# Swapping side chains on a nanobody against a Streptomyces I36 protein

The nanobody covers a patch of strands and loops toward the C-terminal end of its target, a peptidase inhibitor family I36 protein from an unclassified Streptomyces. The patch mixes exposed hydrophobic side chains with charged ones, mostly basic.

Target sequence: MRRSVLKARITRSAGVALAAGVIGMGVMTTPAQAAAGSCYRDSICVWSKENFKGRYGRVEAQARHCTSSRSVGARSINNNTRFMLNMYSKTNCKGRVFSLNWGTKMKDGFPFPVKSFKTM

Starting nanobody: QVQLQESGGGLVQAGGSLRLSCTTSGLISSIENVSWFRQAPGEEREFVGAIYLSGGRTDYADSVKGRFTISRDNAKNTFYLQMNSLKTEDTAVYYCAAIARGYRDPSEVKLYWGQGTQVTVSS

Predicted structure:
């Protein structure tokens, strides 16, 4: 007798979970707008196109560490670290430079594609 | 949200000095750094130097280190580029620019440009 009652409760809960799963897939709900340029804590996130689009890269922060791109360079960046970020026009932290403060992101308007960056 | 206006450009002989000014207005409390760039005819705009308002650190391009100095006057909301020992290759339009935080999203920054001022160094 108790197992049949538990089976009925479990079956109803499973049915609810399936219906919630279908609704949770967002079939009829517009997804919540993800914050553009989201980036894990203590990370530098880069995108090859403006507005946090295109090819994505992420590195964890290390103090005074230069990271180089192998591609066309970044055109949007989120500096979600506690470091100031120097951004360079050439690889190996060479060439022209500009900086982002800690905890800031920039979606467009770069004076050059960023091909390397260094935490300060 | 931020406006910048350069002044002080002109004609100067090689070896001479010139001081450029960049006056900031609008939401100036949102400014995080001010930079100078220059563009010679037929060339890309290049970085000259920057001052970072937190801590007052400065950086300079190798081509101008020891000759150019950036400073600020908080009372006038003005930044200066002091250019000494000028060379003919310093001839360019000079722009100031600011990185400033957005009003709606203070974590998002934008780069704002002035209109530029011509510097001509004659031999």
């Amino acid at each position: 007798m108790r197992r049949s009652v538990l089976k009925a409760r479990i079956t109803r809960s499973a049915g609810v979970a399936l219906a919630a799963g279908v609704i949770g897939m967002g079939v009829m709900t517009t997804p919540a707008q993800a914050a553009a340029g989201s980036c894990y804590r203590d990370s530098i996130c880069v995108w090859s196109k403006e507005n946090f689009k295109g090819r994505y890269g992420r590195v964890e922060a290390q103090a005074r560490h230069c990271t180089s791109s192998r591609s066309v360079g970044a055109r949007s960046i989120n500096n979600n670290t506690r470091f100031m970020l120097n951004m360079y026009s050439k690889t190996n932290c060479k060439g022209r430079v500009f900086s982002l403060n800690w905890g800031t992101k920039m979606k467009d308007g770069f004076p050059f594609p960023v091909k390397s960056f260094k935490t300060m | 949200q931020v406006q910048l206006q350069e002044s002080g450009g002109g004609l100067v002989q090689a070896g001479g000095s010139l001081r450029l000014s960049c006056t900031t207005s609008g939401l100036i409390s949102s400014i995080e750094n001010v930079s100078w760039f220059r563009q010679a005819p037929g060339e890309e705009r290049e970085f000259v130097g920057a001052i970072y308002l937190s801590g007052g650190r400065t950086d300079y391009a190798d081509s101008v280190k020891g000759r150019f100095t950036i400073s600020r006057d908080n009372a006038k909301n003005t930044f200066y580029l002091q250019m000494n020992s000028l060379k003919t290759e310093d001839t360019a339009v000079y722009y100031c620019a600011a990185i400033a935080r957005g009003y709606r999203d203070p974590s998002e920054v934008k780069l704002y440009w002035g209109q530029g001022t011509q510097v001509t160094v004659s031999s």

Numbering runs sequentially along each chain, without an antibody scheme. At the start, the binder's CDR3 pairs its backbone with target K105 and lies over target T104, M106 and P111. Its framework meets target R96, V97 and P111, while CDR1 and CDR2 reach target M84, S99 and N101.

Every structure and outcome here is a computed prediction, and none is a laboratory measurement. Each candidate is compared with the parent, the best design so far, and its swap is carried forward only if favored.

## 1. Y52R

Binder Y52, in CDR2, rests against target M84 and S99 and hydrogen-bonds to the latter. Arginine in its place is strongly disfavored by the calculation. The candidate cannot be placed reliably on the target, perhaps because a flexible, charged chain is a poor substitute for a flat ring beside methionine.

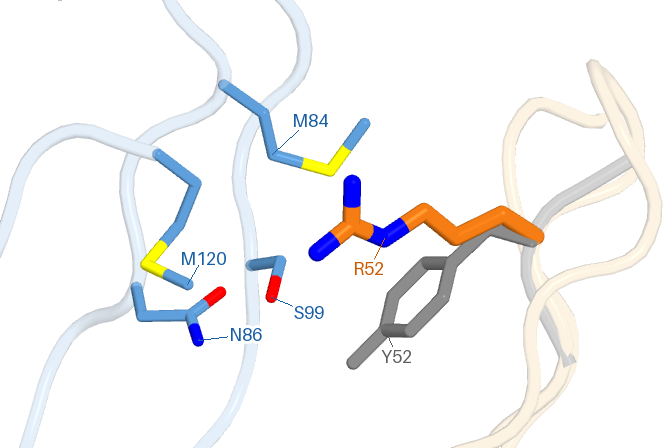
Y52R laid onto the parent's pose, with the old side chain gray, the new one orange, and target M84, N86, S99 and M120 blue. Here and below, any dashes link polar atoms that lie close in one sampled model; a bond that most other predictions lack is treated as absent in the text.

## 2. R101S

Binder R101, in CDR3, only grazes target W102 and T104. The calculation strongly disfavors shortening it to serine and finds no dependable binding arrangement. Such light contacts do not explain the result, though arginine may help shape the loop.

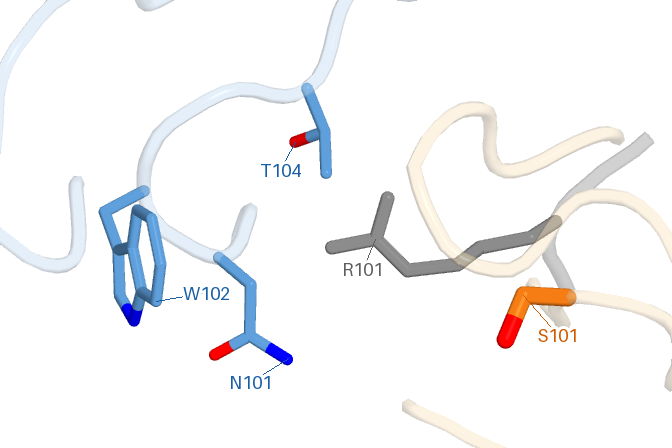
R101S beside target N101, W102 and T104.

## 3. L111Q

Binder L111, late in CDR3, leans on target P111. Glutamine here is heavily disfavored, and the docking becomes uncertain. A polar amide probably gains too little against the nonpolar proline ring to repay the cost of shedding water.

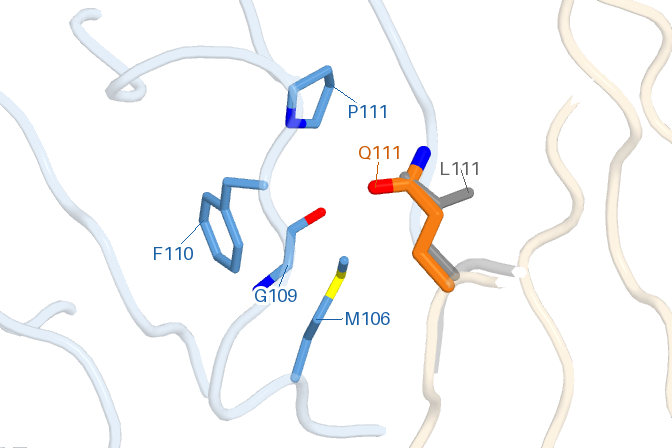
L111Q with target M106, G109, F110 and P111.

## 4. L111M

The same binder leucine, lying against target P111, now becomes methionine. This swap is favored by the calculation, and the candidate becomes the parent. M111 keeps the proline contact and also reaches target F98. Methionine is hydrophobic but unbranched, which may let it follow this surface more closely.

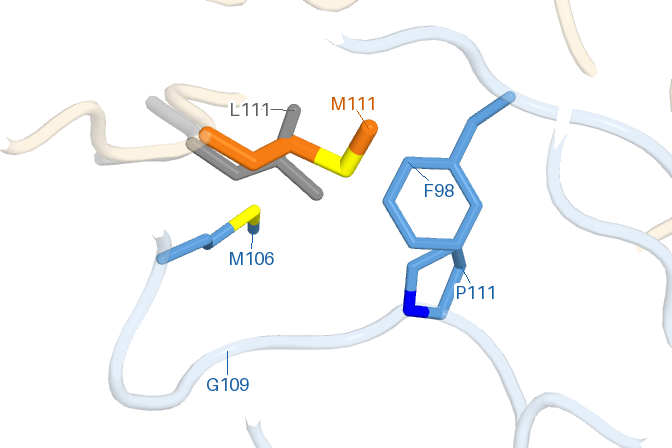
L111M among target F98, M106, G109 and P111.

## 5. R101S

In the parent carrying L111M, binder R101 brushes target N101, W102 and T104. Swapping it for serine is again strongly disfavored, with no trustworthy pose. The same result in both backgrounds suggests a role for arginine that its target contacts do not reveal.

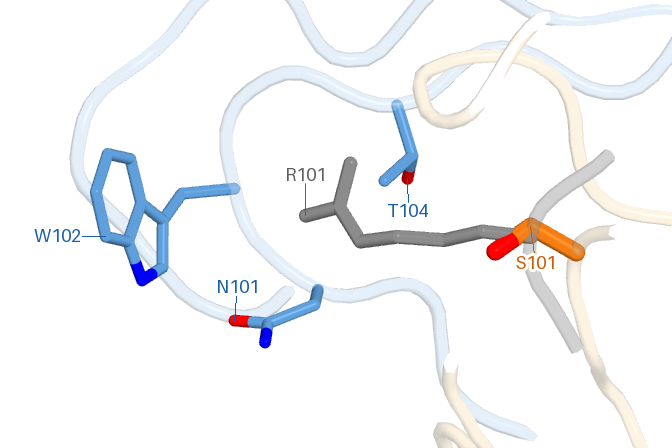
R101S near target N101, W102 and T104.

## 6. K110S

Binder K110, in CDR3, has no consistent contact with the target. The calculation favors serine here, so K110S joins L111M in the parent.

S110 hydrogen-bonds to target K107 and D108. A small hydroxyl-bearing side chain likely fits close to this loop where a long one cannot. The whole pose also shifts. Binder E43 takes over the salt bridge to target R96 from binder E44, which now hydrogen-bonds to target S89, and binder E46 settles against that same arginine. In CDR1, E32 loses its contact with target N101, and N33 its hydrogen bond to the backbone of target S99.

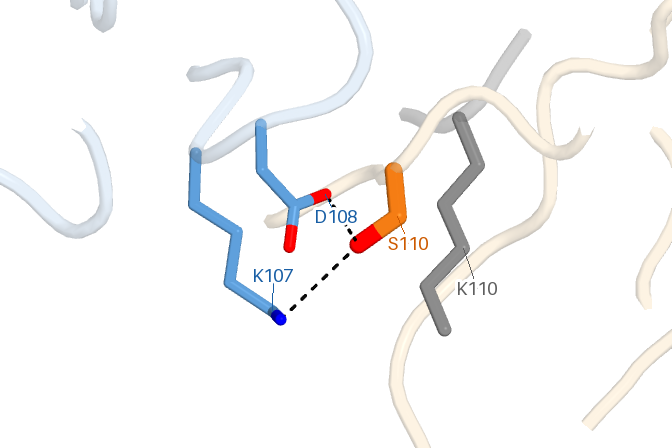
K110S next to target K107 and D108.

## 7. S54G

Binder S54, in CDR2, makes no lasting contact with the target. The calculation is essentially indifferent to glycine here, and the parent keeps serine. G54 also stays clear of the target, which probably explains why little changes.

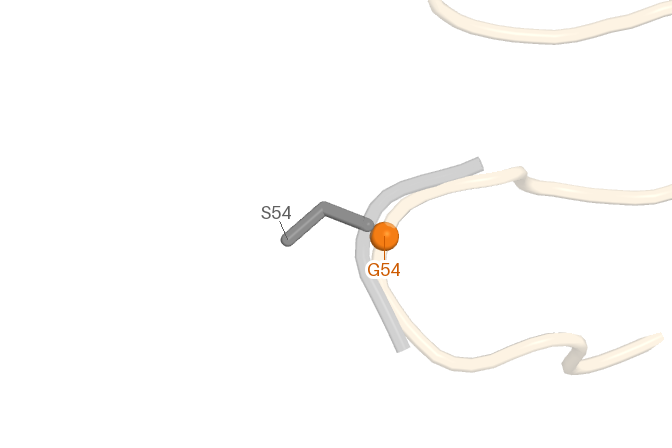
S54G, with no target residue close enough to draw.

## 8. V109A

Binder V109, in CDR3, nestles against target T104 and M106, while its backbone hydrogen-bonds to those of target K105 and K107. Trimming it to alanine is strongly disfavored by the calculation.

A109 retains the backbone bonds but loses the side-chain packing. Among other changes, binder D105 loses its salt bridge to target K105. Backbone pairing apparently needs the support of enough nonpolar bulk beside it.

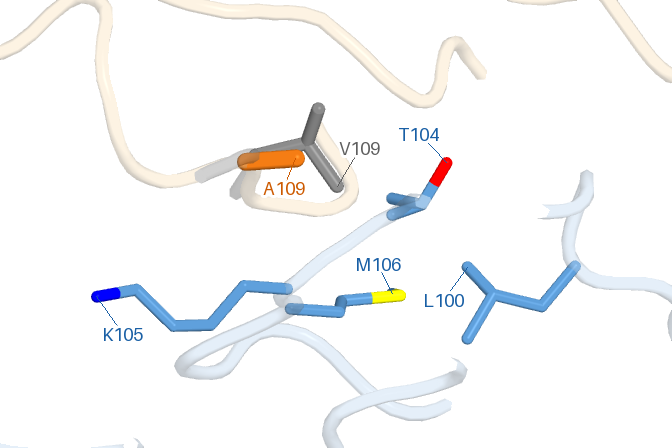
V109A with target L100, T104, K105 and M106.

## 9. E108Y

Binder E108, in CDR3, lies against target F52, K105 and K107. The tyrosine candidate is sharply disfavored and has no well-defined position on the target. The ring may be too bulky for this spot, and the swap also removes a negative charge near the lysines.

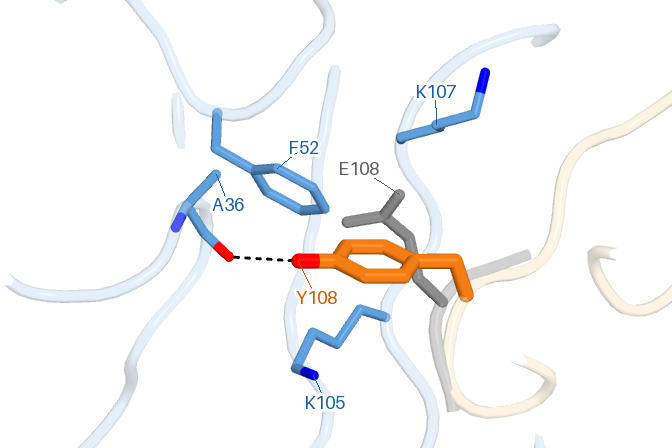
E108Y with target A36, F52, K105 and K107.

## 10. S110E

Glutamate replaces binder S110, which hydrogen-bonds to target K107 and D108. The calculation disfavors this by a wide margin. E110 finds no steady partner, the pose moves, and binder E108 leaves target F52. The longer chain probably overshoots serine's bonding position, and target D108 may repel its charge.

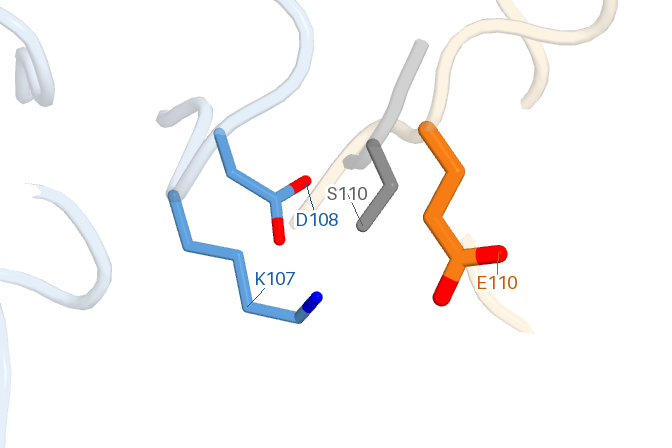
S110E beside target K107 and D108.

## 11. M111L

In the current parent, binder M111 touches target F98 and G109 and shares a backbone hydrogen bond with target D108. Returning to leucine is strongly disfavored.

L111 contacts target F98 and M106 but loses both target G109 and the backbone bond. Reaching the phenylalanine is therefore unlikely to be all that methionine offers. Its flexibility may also let the backbone sit closer to the target loop.

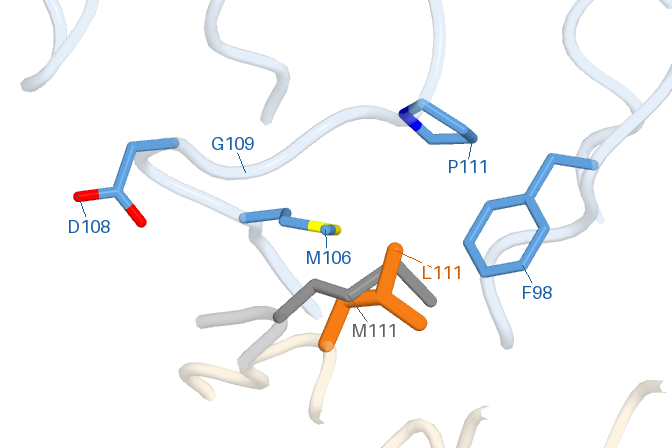
M111L among target F98, M106, D108, G109 and P111.

## 12. V109D

Aspartate replaces binder V109, which covers target T104 and M106 and pairs with the backbone of target K105 and K107. The calculation heavily disfavors the candidate and cannot settle on a pose. Burying a carboxylate against methionine is likely costly, consistent with this position needing nonpolar packing.

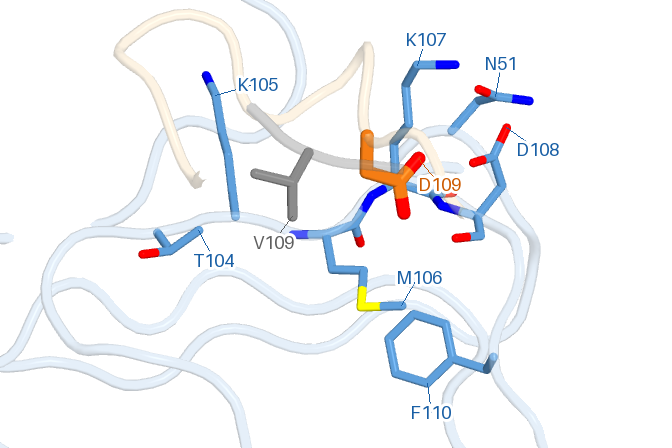
V109D laid onto the parent's pose, near target T104, K105, M106 and K107.

## 13. S110M

Binder S110, the hydrogen-bond partner of target K107 and D108, becomes methionine. This swap is strongly disfavored. M110 merely skims target D108, the pose shifts, and binder F37 loses its contact with target P111. A long side chain without a hydroxyl seems unable to reproduce serine's close polar fit.

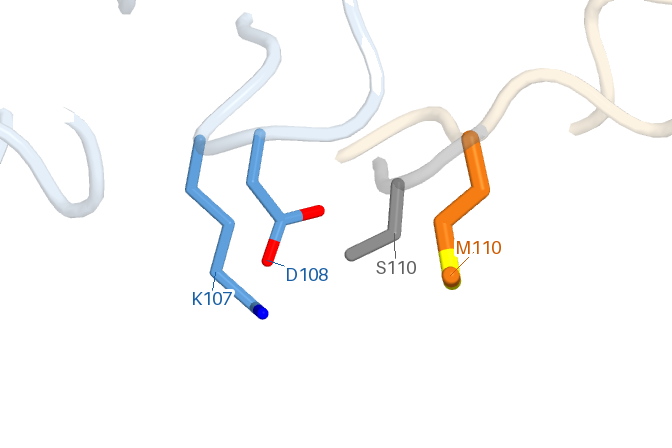
S110M alongside target K107 and D108.

## 14. I99L

Binder I99, early in CDR3, sits against target F98 and M106. Its isomer leucine is favored by the calculation, and the parent now carries I99L/K110S/L111M.

L99 keeps only the contact with target M106, so the contacts do not explain the gain. Moving the branch point away from the backbone may ease the fit while preserving hydrophobic bulk.

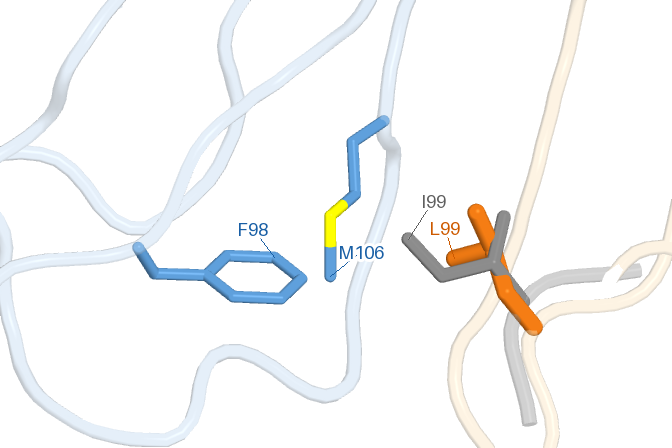
I99L with target F98 and M106.

## 15. E108D

Binder E108, resting on target F52, K105 and K107, is shortened by one methylene to aspartate. The calculation strongly disfavors the change.

The new aspartate forms a salt bridge with target K105, but the earlier packing disappears and the pose shifts. Since the charge is unchanged, reach probably matters. Together with the tyrosine result, this suggests a site suited to a long, slender acidic side chain.

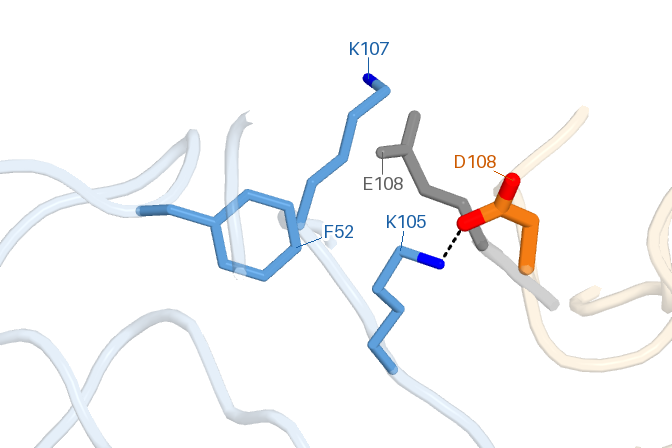
E108D near target F52, K105 and K107.

## 16. S110Y

This candidate puts tyrosine where binder S110 hydrogen-bonds to target K107 and D108. It is markedly disfavored by the calculation. Y110 lies against target K107 but makes neither bond, and binder R45 parts from target P111. Tyrosine has a hydroxyl too, but its ring presumably holds that group too far out.

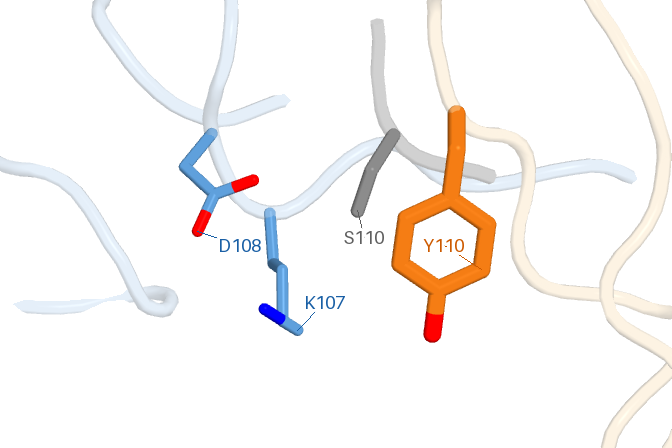
S110Y beside target K107 and D108.

## 17. S110R

Arginine takes the place of binder S110, which is bonded to target K107 and D108. The calculation disfavors it strongly. The hydrogen bonds vanish, and R110 brings a positive charge close to target K107. Repulsion may contribute, but acidic and neutral replacements also fare badly, so excess size is the likelier common cause.

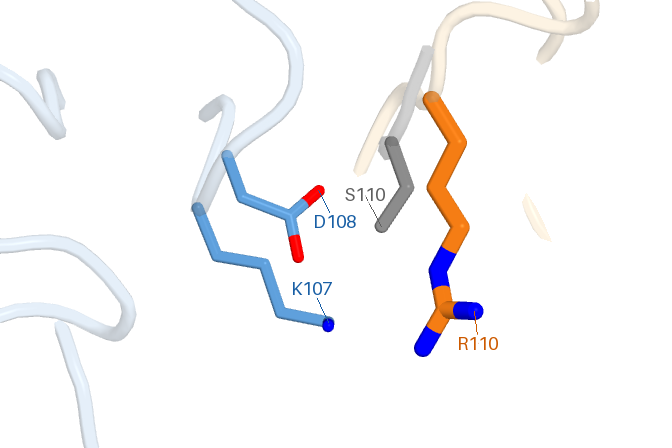
S110R next to target K107 and D108.

## 18. S107Y

Binder S107, in CDR3, forms a backbone-to-backbone hydrogen bond with target K105. Tyrosine here comes out about level with the parent and is not kept. Y107 makes the same bond, suggesting that a position working through its backbone can tolerate a much larger side chain.

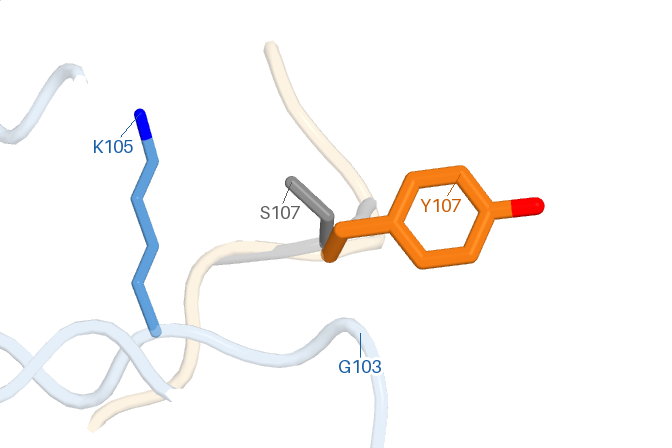
S107Y with target G103 and K105.

## What the target wants from a binder

The best design overall carries I99L/K110S/L111M, and the calculation favors it strongly over the starting nanobody, with a confidently predicted interface.

Final nanobody: QVQLQESGGGLVQAGGSLRLSCTTSGLISSIENVSWFRQAPGEEREFVGAIYLSGGRTDYADSVKGRFTISRDNAKNTFYLQMNSLKTEDTAVYYCAALARGYRDPSEVSMYWGQGTQVTVSS

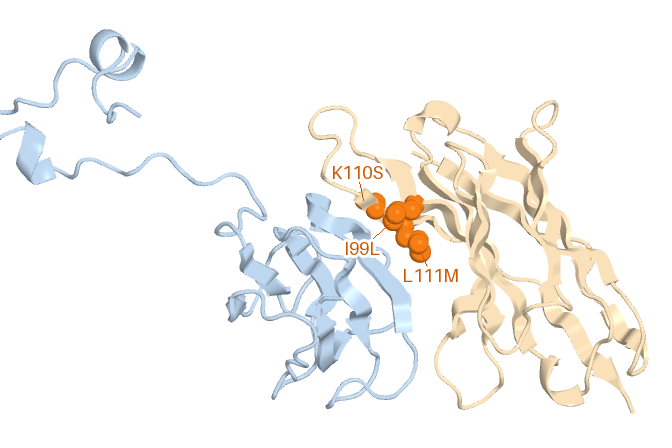
The final complex, with the target pale blue, the binder pale orange, and the I99L/K110S/L111M side chains as orange spheres.

The predictions favor a CDR3 whose backbone, at binder positions 107, 109 and 111, pairs with that of target K105, K107 and D108. Around this pairing they favor hydrophobic side chains of particular shapes: binder V109 against target T104 and M106, binder L99 against target M106, and a flexible binder M111 against target F98 and G109.

Among polar side chains, they favor glutamate's length at binder 108, beside target F52 and the lysines, and a small hydrogen-bonding serine at binder 110. Binder D105 adds a modelled salt bridge to target K105. The framework sets acidic E43, E44 and E46 near target R96 and S89, and its F37, R45 and W113 around target P111, though no swap tests these supporting contacts.

The predictions argue against large side chains at binder 110, a smaller or acidic one at 109, aspartate or tyrosine at 108, and glutamine or leucine at 111. They also favor keeping binder Y52 and R101, although both are tested only before K110S shifts the pose. Binder positions 54 and 107 each tolerate the swap tried, without predicted gain.